# Mutating a minibinder against bis(5'-nucleosyl)-tetraphosphatase (symmetrical)

The target is bis(5'-nucleosyl)-tetraphosphatase (symmetrical).

Target sequence: MKTDSIIEYIEKNLSEKRLRHTYGVRDTAVMLAEIYGEDKEKAETAALFHDMLKGRDSETLNAYVREFGLEDKYIDNPNLAHGKIAAILMERDYGITDRDIINAVSYHTTGRAGMSLLEKIIYIADASEPGRNYPGVERLRSEMKTDIDSAVLAALESTIKLVSDEGKFLDDDTVKARDYLLERKTKDD

Starting binder sequence: MKYFFFFRYMDPIEQQIKAWAAYFAEYVANGKTKEEAYEIVEKSDPESKEIILKGFELFLKEEEAKQ

Predicted complex (target, then binder):
Amino acid sequence: MKTDSIIEYIEKNLSEKRLRHTYGVRDTAVMLAEIYGEDKEKAETAALFHDMLKGRDSETLNAYVREFGLEDKYIDNPNLAHGKIAAILMERDYGITDRDIINAVSYHTTGRAGMSLLEKIIYIADASEPGRNYPGVERLRSEMKTDIDSAVLAALESTIKLVSDEGKFLDDDTVKARDYLLERKTKDD
Amino acid sequence: MKYFFFFRYMDPIEQQIKAWAAYFAEYVANGKTKEEAYEIVEKSDPESKEIILKGFELFLKEEEAKQ
């Protein structure tokens, strides 16, 4: 019944636009799970939770950061903090203990080195759900259906370039995620 | 530019508008007209059109600022 509980929560607490995004991510993640042989229920669960705290103000998220003892880099940084906090609330308030599902939510903004298939699915579904609208999105949607690692690598490289060009904070996990995938693509199995 | 441009770390709507503005700037720099660029807005799906139009408007504003 954890799916029913999170649906009730997001229907009540997310704006209409954010709710559409969340359902778009769910549908995209389930489709990718079917393509790549991942557990569809895990993909649905991670997608439904990933943005549960989106739209909360910085002071609300800062209070969670302090309560949970998260690193200072998350203070006044809701775009990085929300997934980390959601992952903790998933276990505390919803009893979800599957580390793969938790990590898919926790790392959905930054990625990490050695992402699981589920983590990659959530990462790329967040960037590619039907409501996303940017010049390269159709190419990403096509590539993710045939080579999810290449799609995820491309999204990570684009993120690193833009964040660096804007002079904004770049989490080491994003660089490590990119480096891990790049190394694997240049090696034999 | 080959990959655009969905970027975690910032507001997604702002990022998408900026990505379209950069796309239009490159499109025109590569020899297309602003009228040809606007045709991309006109041909876009109704659901996409608002963000693409805001990107085009941002591109025009930035071009005028260079005058």
């Amino acid at each position: 019944m954890k799916t029913d509980s999170i649906i009730e929560y997001i229907e009540k607490n997310l704006s209409e636009k954010r709710l559409r995004h969340t359902y778009g991510v769910r549908d995209t993640a389930v489709m990718l799970a079917e393509i790549y042989g991942e557990d569809k229920e895990k993909a649905e669960t991670a997608a439904l939770f990933h943005d549960m705290l989106k739209g909360r103000d910085s002071e609300t998220l800062n209070a969670y950061v302090r309560e949970f003892g998260l690193e200072d880099k998350y203070i006044d940084n809701p775009n990085l903090a929300h997934g980390k906090i959601a992952a903790i609330l998933m276990e505390r308030d919803y009893g979800i203990t599957d580390r793969d599902i938790i990590n898919a939510v926790s790392y959905h903004t930054t990625g990490r080195a050695g992402m699981s298939l589920l983590e990659k699915i959530i990462y790329i579904a967040d960037a590619s759900e039907p409501g996303r609208n940017y010049p390269g999105v159709e190419r990403l949607r096509s590539e993710m259906k045939t080579d999810i690692d290449s799609a995820v690598l491309a999204a990570l490289e684009s993120t690193i370039k833009l964040v660096s060009d804007e002079g904004k904070f770049l989490d080491d996990d994003t660089v490590k995620a990119r480096d891990y995938l790049l190394e694997r693509k240049t090696k034999d199995d | 530019m080959k990959y655009f441009f969905f970027f975690r770390y910032m507001d997604p709507i702002e990022q998408q508008i900026k990505a379209w503005a950069a796309y239009f700037a490159e499109y025109v720099a590569n020899g297309k007209t602003k009228e040809e660029a606007y045709e991309i807005v006109e041909k876009s799906d109704p659901e996409s059109k608002e963000i693409i139009l805001k990107g085009f408007e941002l591109f025009l504003k930035e071009e005028e600022a260079k005058q």

All structures and mutation effects described here come from computational prediction, not from measurement.

Variant 1. Phe7Arg + Met10Lys + Asp11Ala is predicted to weaken binding greatly. In the starting binder's loop, Phe7 rests on target Thr159 and Leu162, Met10 lies against target Leu162 and Lys168, and Asp11 grazes target Asn79. The variant cannot be placed reliably on the target. Putting charges into nonpolar contacts may be costly, as may the added net positive charge, but the mutations cannot be judged separately. The starting design remains the baseline.

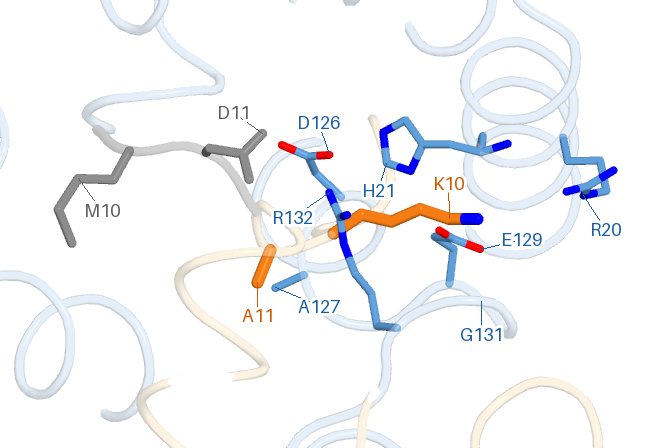
Met10Lys and Asp11Ala, overlaid on the earlier pose near target Arg20, His21 and Arg132, with old side chains gray, new ones orange and target residues blue. The close-ups each come from a single predicted structure, whose polar contacts are dashed; a bond that most other predictions lack is treated as absent in the text.

Variant 2. Gln16Asp + Ile51Leu is predicted to boost binding greatly. In helix 1, Asp16 keeps the glutamine's hydrogen bond to the backbone of target Asn133, gives up contact with target Tyr134 and adds a salt bridge to target Arg132. In helix 3, Leu51 settles against Asn133, which isoleucine only brushes. Charge pairing and closer packing could both contribute, and both mutations enter the baseline.

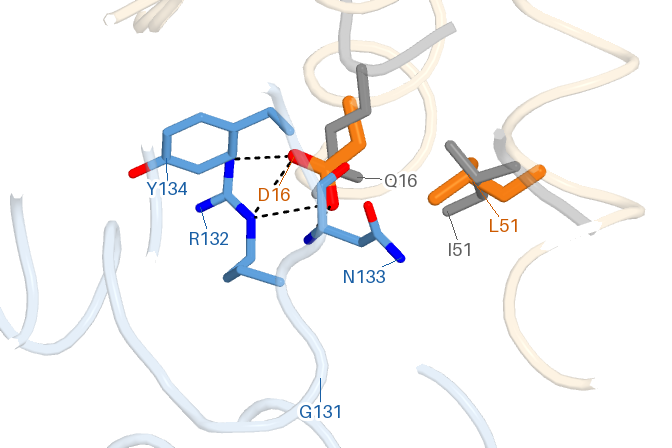
Gln16Asp and Ile51Leu beside target Arg132, Asn133 and Tyr134.

Variant 3. With Tyr3Glu, the modelled interaction gets stronger. The loop tyrosine makes only glancing contact with target Gly136 and Arg139, whereas Glu3 hydrogen-bonds to Arg139 through its own backbone. An acid may suit the arginine's surroundings better than a little-used ring, although no salt bridge appears. Glu3 is carried forward.

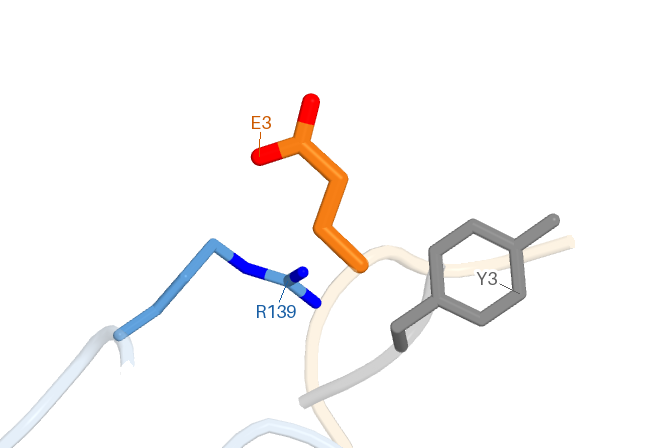
Tyr3Glu next to target Arg139.

Variant 4. Phe4Tyr + Phe5Tyr leaves predicted binding about the same. Loop residue 4 stays against target Gly136, Leu140 and Ala154, trading some other packing for hydrogen bonds to target Glu143 and, through its backbone, Ser158. Tyr5 reproduces the phenylalanine's packing and backbone hydrogen bond with target Pro135. Both sites appear to accommodate a hydroxyl, but the baseline is unchanged.

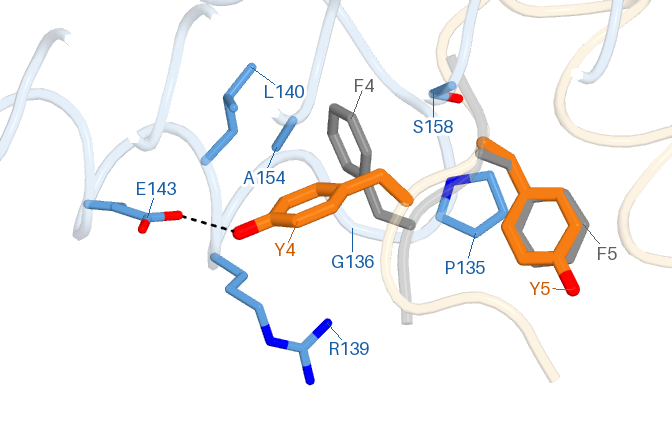
Phe4Tyr and Phe5Tyr among target Pro135, Leu140, Glu143 and Ser158.

Variant 5. For Arg8Gly + Glu36Gln, the predicted effect is roughly neutral. The loop's Arg8 forms a salt bridge with target Asp126 and hydrogen-bonds to the target backbone at His108, Thr109 and Tyr123. Glycine offers only a backbone hydrogen bond to target Thr159, while binder residue 36 has no lasting contact in either form. The contacts do not explain why so much can be lost so cheaply. Neither mutation is kept.

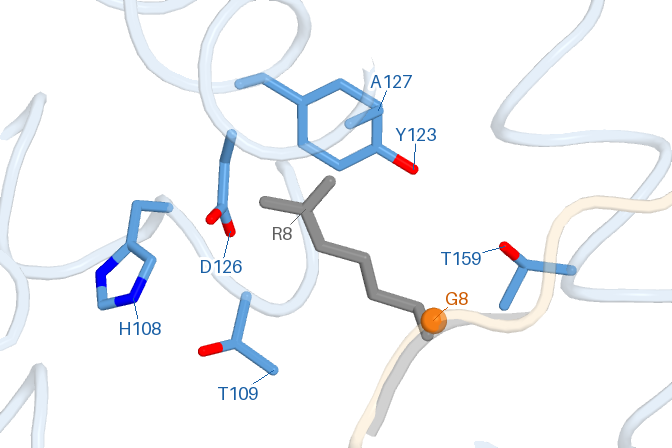
Arg8Gly with target His108, Thr109, Tyr123, Asp126 and Thr159.

Variant 6. Glu36Gln alone makes essentially no difference to predicted binding. Neither side chain at this helix 2 position steadily engages the target. The backbone hydrogen bond from binder Glu3 to target Arg139 disappears, suggesting that this bond does not by itself explain variant 3. The baseline retains Glu36.

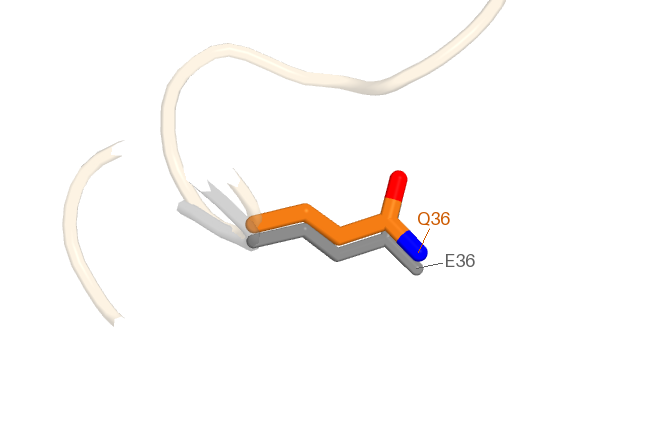
Glu36Gln, with no target residue near enough to be drawn.

Variant 7. With Met10Gly + Lys43Asn, the modelled interaction holds about steady. In this baseline, Met10 merely skirts target Lys54 and Asn79, as does glycine, and position 43 in helix 2 makes no persistent contact. The salt bridge between binder Lys18 and target Glu166 also lapses without evident cost. The mutations are set aside.

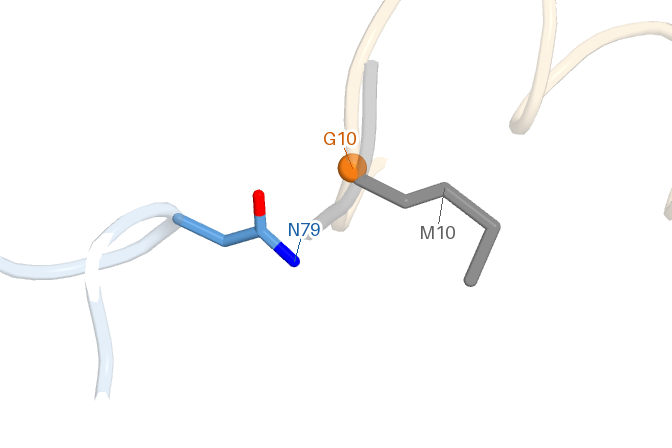
Met10Gly near target Asn79.

Variant 8. Phe5Glu is predicted to diminish binding. Phe5 lies against target Pro135, and their backbones share a hydrogen bond. Glutamate loses both interactions and makes only faint contact nearby. Aromatic rings pack well against proline, so a flexible, charged side chain probably holds this part of the loop less securely. Phe5 stays.

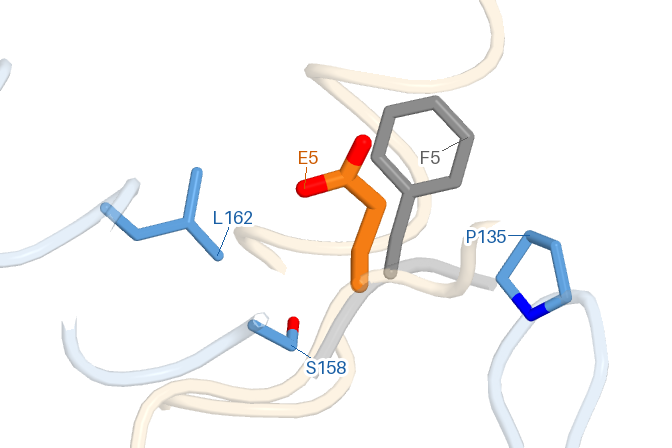
Phe5Glu with target Pro135, Ser158 and Leu162.

Variant 9. The predicted effect of Lys2Asp + Lys32Gly is negative. Binder Lys2 leans on target Lys161, whereas Asp2 forms a salt bridge with target Arg139 instead. Binder residue 32, also in a loop, has no steady contact before or after. Moving the chain's end or loosening the fold with glycine might outweigh the new charge pair, but the contacts leave the cause open. The baseline stands.

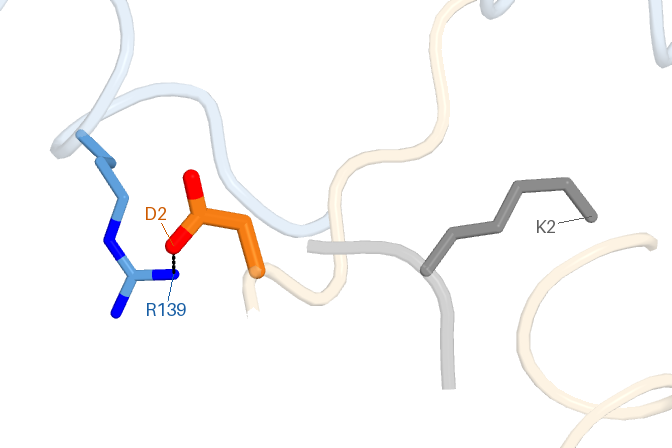
Lys2Asp beside target Arg139, with the old binder overlaid on the new pose.

Variant 10. Phe4Tyr + Gln15Glu + Glu57Lys is predicted to strengthen binding. In helix 1, Glu15 turns a hydrogen bond with target Arg132 into a salt bridge, alongside that of binder Asp16. Tyr4 occupies much the same site as phenylalanine and adds a backbone hydrogen bond to target Ser158. Position 57 in helix 3 remains without steady contact. Since Tyr4 brings no gain in variant 4, Glu15 is a plausible source of the improvement, though it is not tested alone. All three mutations join the baseline.

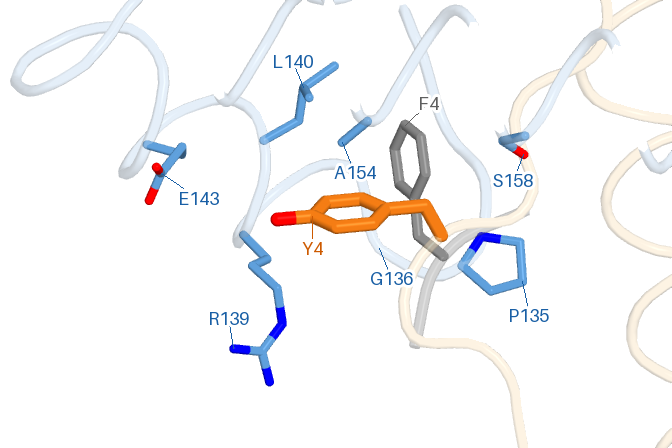
Phe4Tyr among target Gly136, Arg139, Leu140, Ala154 and Ser158.

Variant 11. With Phe5Leu + Arg8Trp, the modelled interaction gets much weaker. Leu5 leaves target Pro135 and takes over Tyr4's place against target Gly136 and Leu140. Trp8 abandons the arginine's site at target Thr109 and Asp126 for Leu162, Val163 and Glu166, the target surface normally covered by binder Phe7. The loop seems to slip by one residue, perhaps because tryptophan fits the original site poorly, though either mutation could contribute. Neither is adopted.

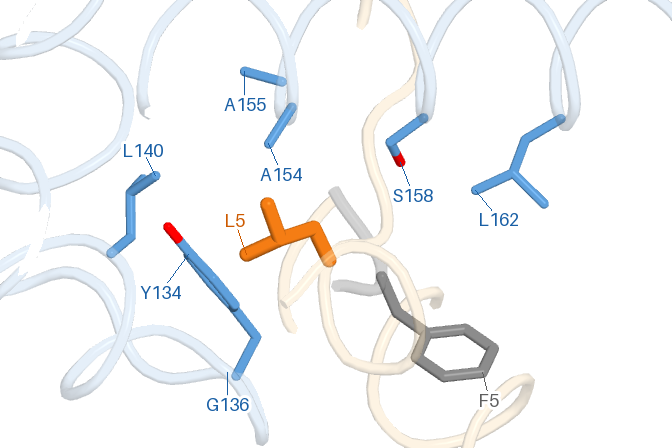
Phe5Leu with target Tyr134, Gly136, Leu140 and Ala154.

Variant 12. Phe7His has little predicted effect on binding. Histidine preserves the loop's packing against target Leu162, Val163 and Glu166 and adds a hydrogen bond to Glu166, while binder Phe6 loses a backbone hydrogen bond to target Thr159. This partly polar surface apparently accepts either ring. The baseline keeps Phe7.

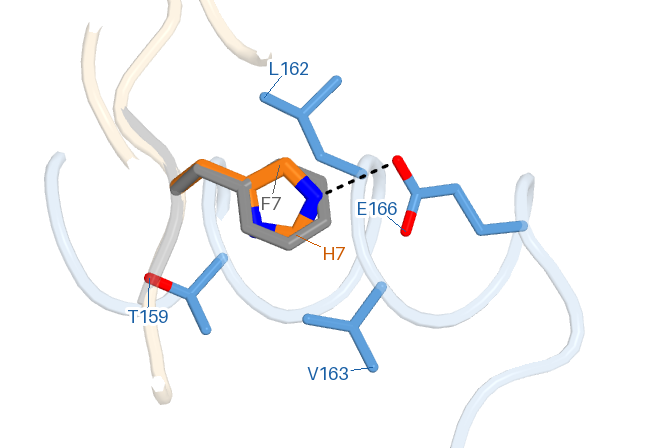
Phe7His beside target Leu162, Val163 and Glu166.

Variant 13. Phe5His + Phe6Leu + Pro12Leu is predicted to weaken binding. His5 holds on to target Pro135 but loses target Leu162, while Leu6 meets the same target residues as Phe6, including Ala127, Tyr134 and Ala155. In helix 1, Leu12 keeps the proline's contact with target His21 but exchanges target Arg132 for Lys17. Smaller loop side chains may fill their sites less well, and removing proline may loosen the helix's start. The variant is dropped.

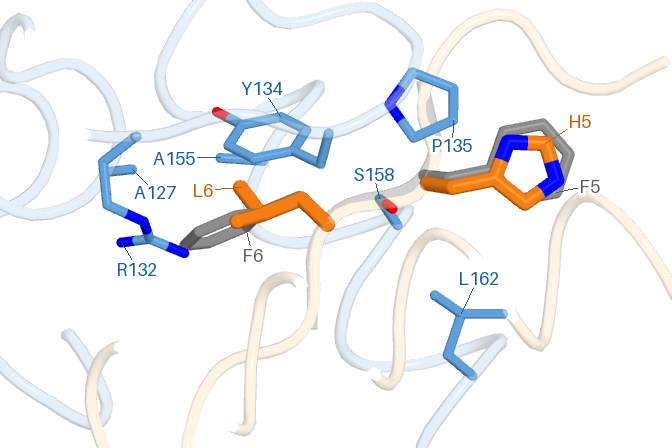
Phe6Leu and Phe5His among target Ala127, Tyr134, Pro135, Ala155 and Leu162.

Variant 14. For Glu15Gln + Asp16Lys, the predicted effect is strongly negative. Both helix 1 acids pair with target Arg132 in the baseline, and the variant has no dependable bound structure. Neutralizing one acid and reversing the other's charge probably replaces attraction with repulsion, a reading consistent with variants 2 and 10. Both acids are retained.

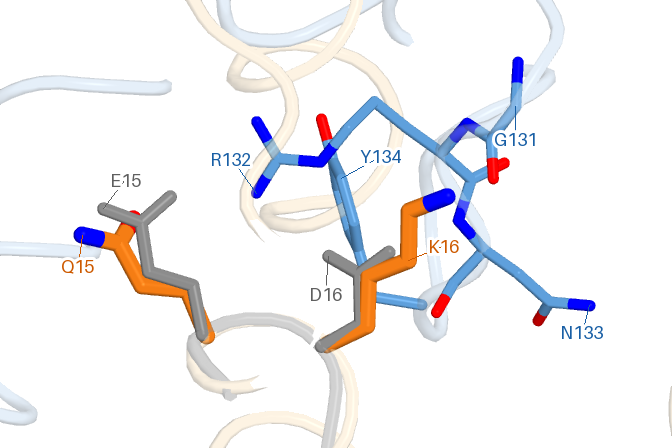
Asp16Lys and Glu15Gln, overlaid on the earlier pose near target Arg132 and Asn133.

Variant 15. Arg8Tyr is predicted to diminish binding sharply. Tyrosine stays in the arginine's site and still bonds to the backbone of target His108, but it loses the bond to target Thr109, and the salt bridge to target Asp126 becomes a hydrogen bond. Binder Phe6 also loses its backbone bonding to target Thr159. Because glycine is tolerated here on an earlier baseline, distortion of the loop by a rigid ring seems likelier than lost charge alone. Arg8 remains.

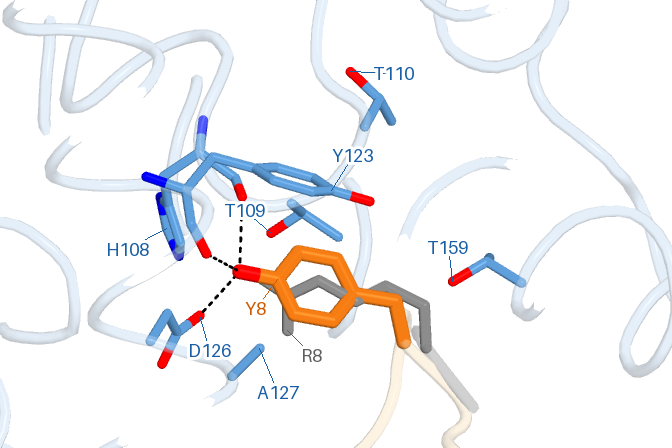
Arg8Tyr with target His108, Thr109, Tyr123, Asp126 and Thr159.

Variant 16. With Phe5Met + Lys18Gly, the modelled interaction gets weaker. Met5 maintains the packing and backbone bond with target Pro135 but no longer reaches target Leu162. Gly18 forfeits the salt bridge to target Glu166 and may destabilize helix 1. That bridge lapses harmlessly in variant 7, so the missing ring or a more flexible helix may matter more. Neither mutation is carried forward.

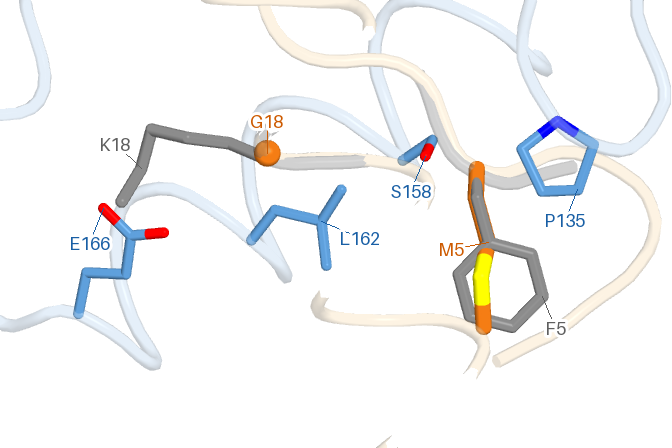
Phe5Met and Lys18Gly with target Pro135, Leu162 and Glu166.

The best design overall is variant 10, which carries Tyr3Glu + Phe4Tyr + Gln15Glu + Gln16Asp + Ile51Leu + Glu57Lys. Its interface is modelled with confidence, and it is predicted to bind far more strongly than the starting design.

Final binder sequence: MKEYFFFRYMDPIEEDIKAWAAYFAEYVANGKTKEEAYEIVEKSDPESKELILKGFKLFLKEEEAKQ

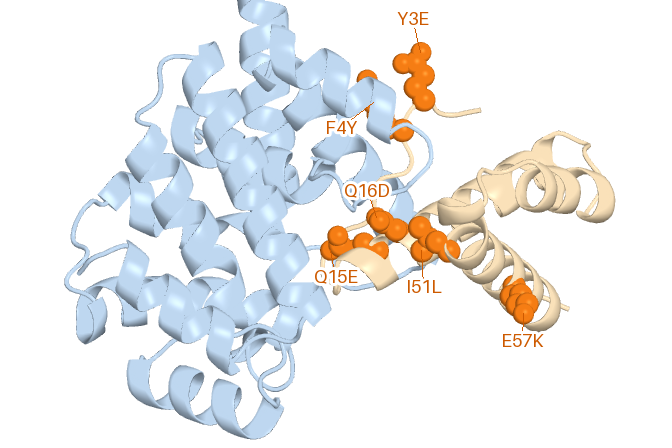
The whole final complex, with the target pale blue, the binder pale orange and side chains that differ from the start as orange spheres.

The predictions favor a binder that lays an aromatic loop along the target. Position 4 takes phenylalanine or tyrosine against target Leu140 and Ala154, and position 5 prefers the same rings at target Pro135. Every variant with another residue at position 5 fares worse, although only glutamate is tested alone. Phe6 covers target Ala127, Tyr134 and Ala155, and position 7 accepts phenylalanine or histidine beside target Leu162. Binder Tyr9 and Trp20 also make extensive contacts, but alternatives are untested.

The predictions also favor acids at binder positions 15 and 16, facing target Arg132, and glutamate at position 3, near target Arg139. Binder Leu51, against target Asn133, accompanies the largest gain, though its share is unknown. Position 8 accommodates arginine or glycine. The changes to avoid appear to be a bulky ring at position 8, an acid at position 5, positive charge facing target Arg132, and the combined addition of basic residues at positions 7 and 10 with removal of Asp11. An extra hydrogen bond or salt bridge does not guarantee stronger predicted binding, which seems to depend also on keeping the loop in place.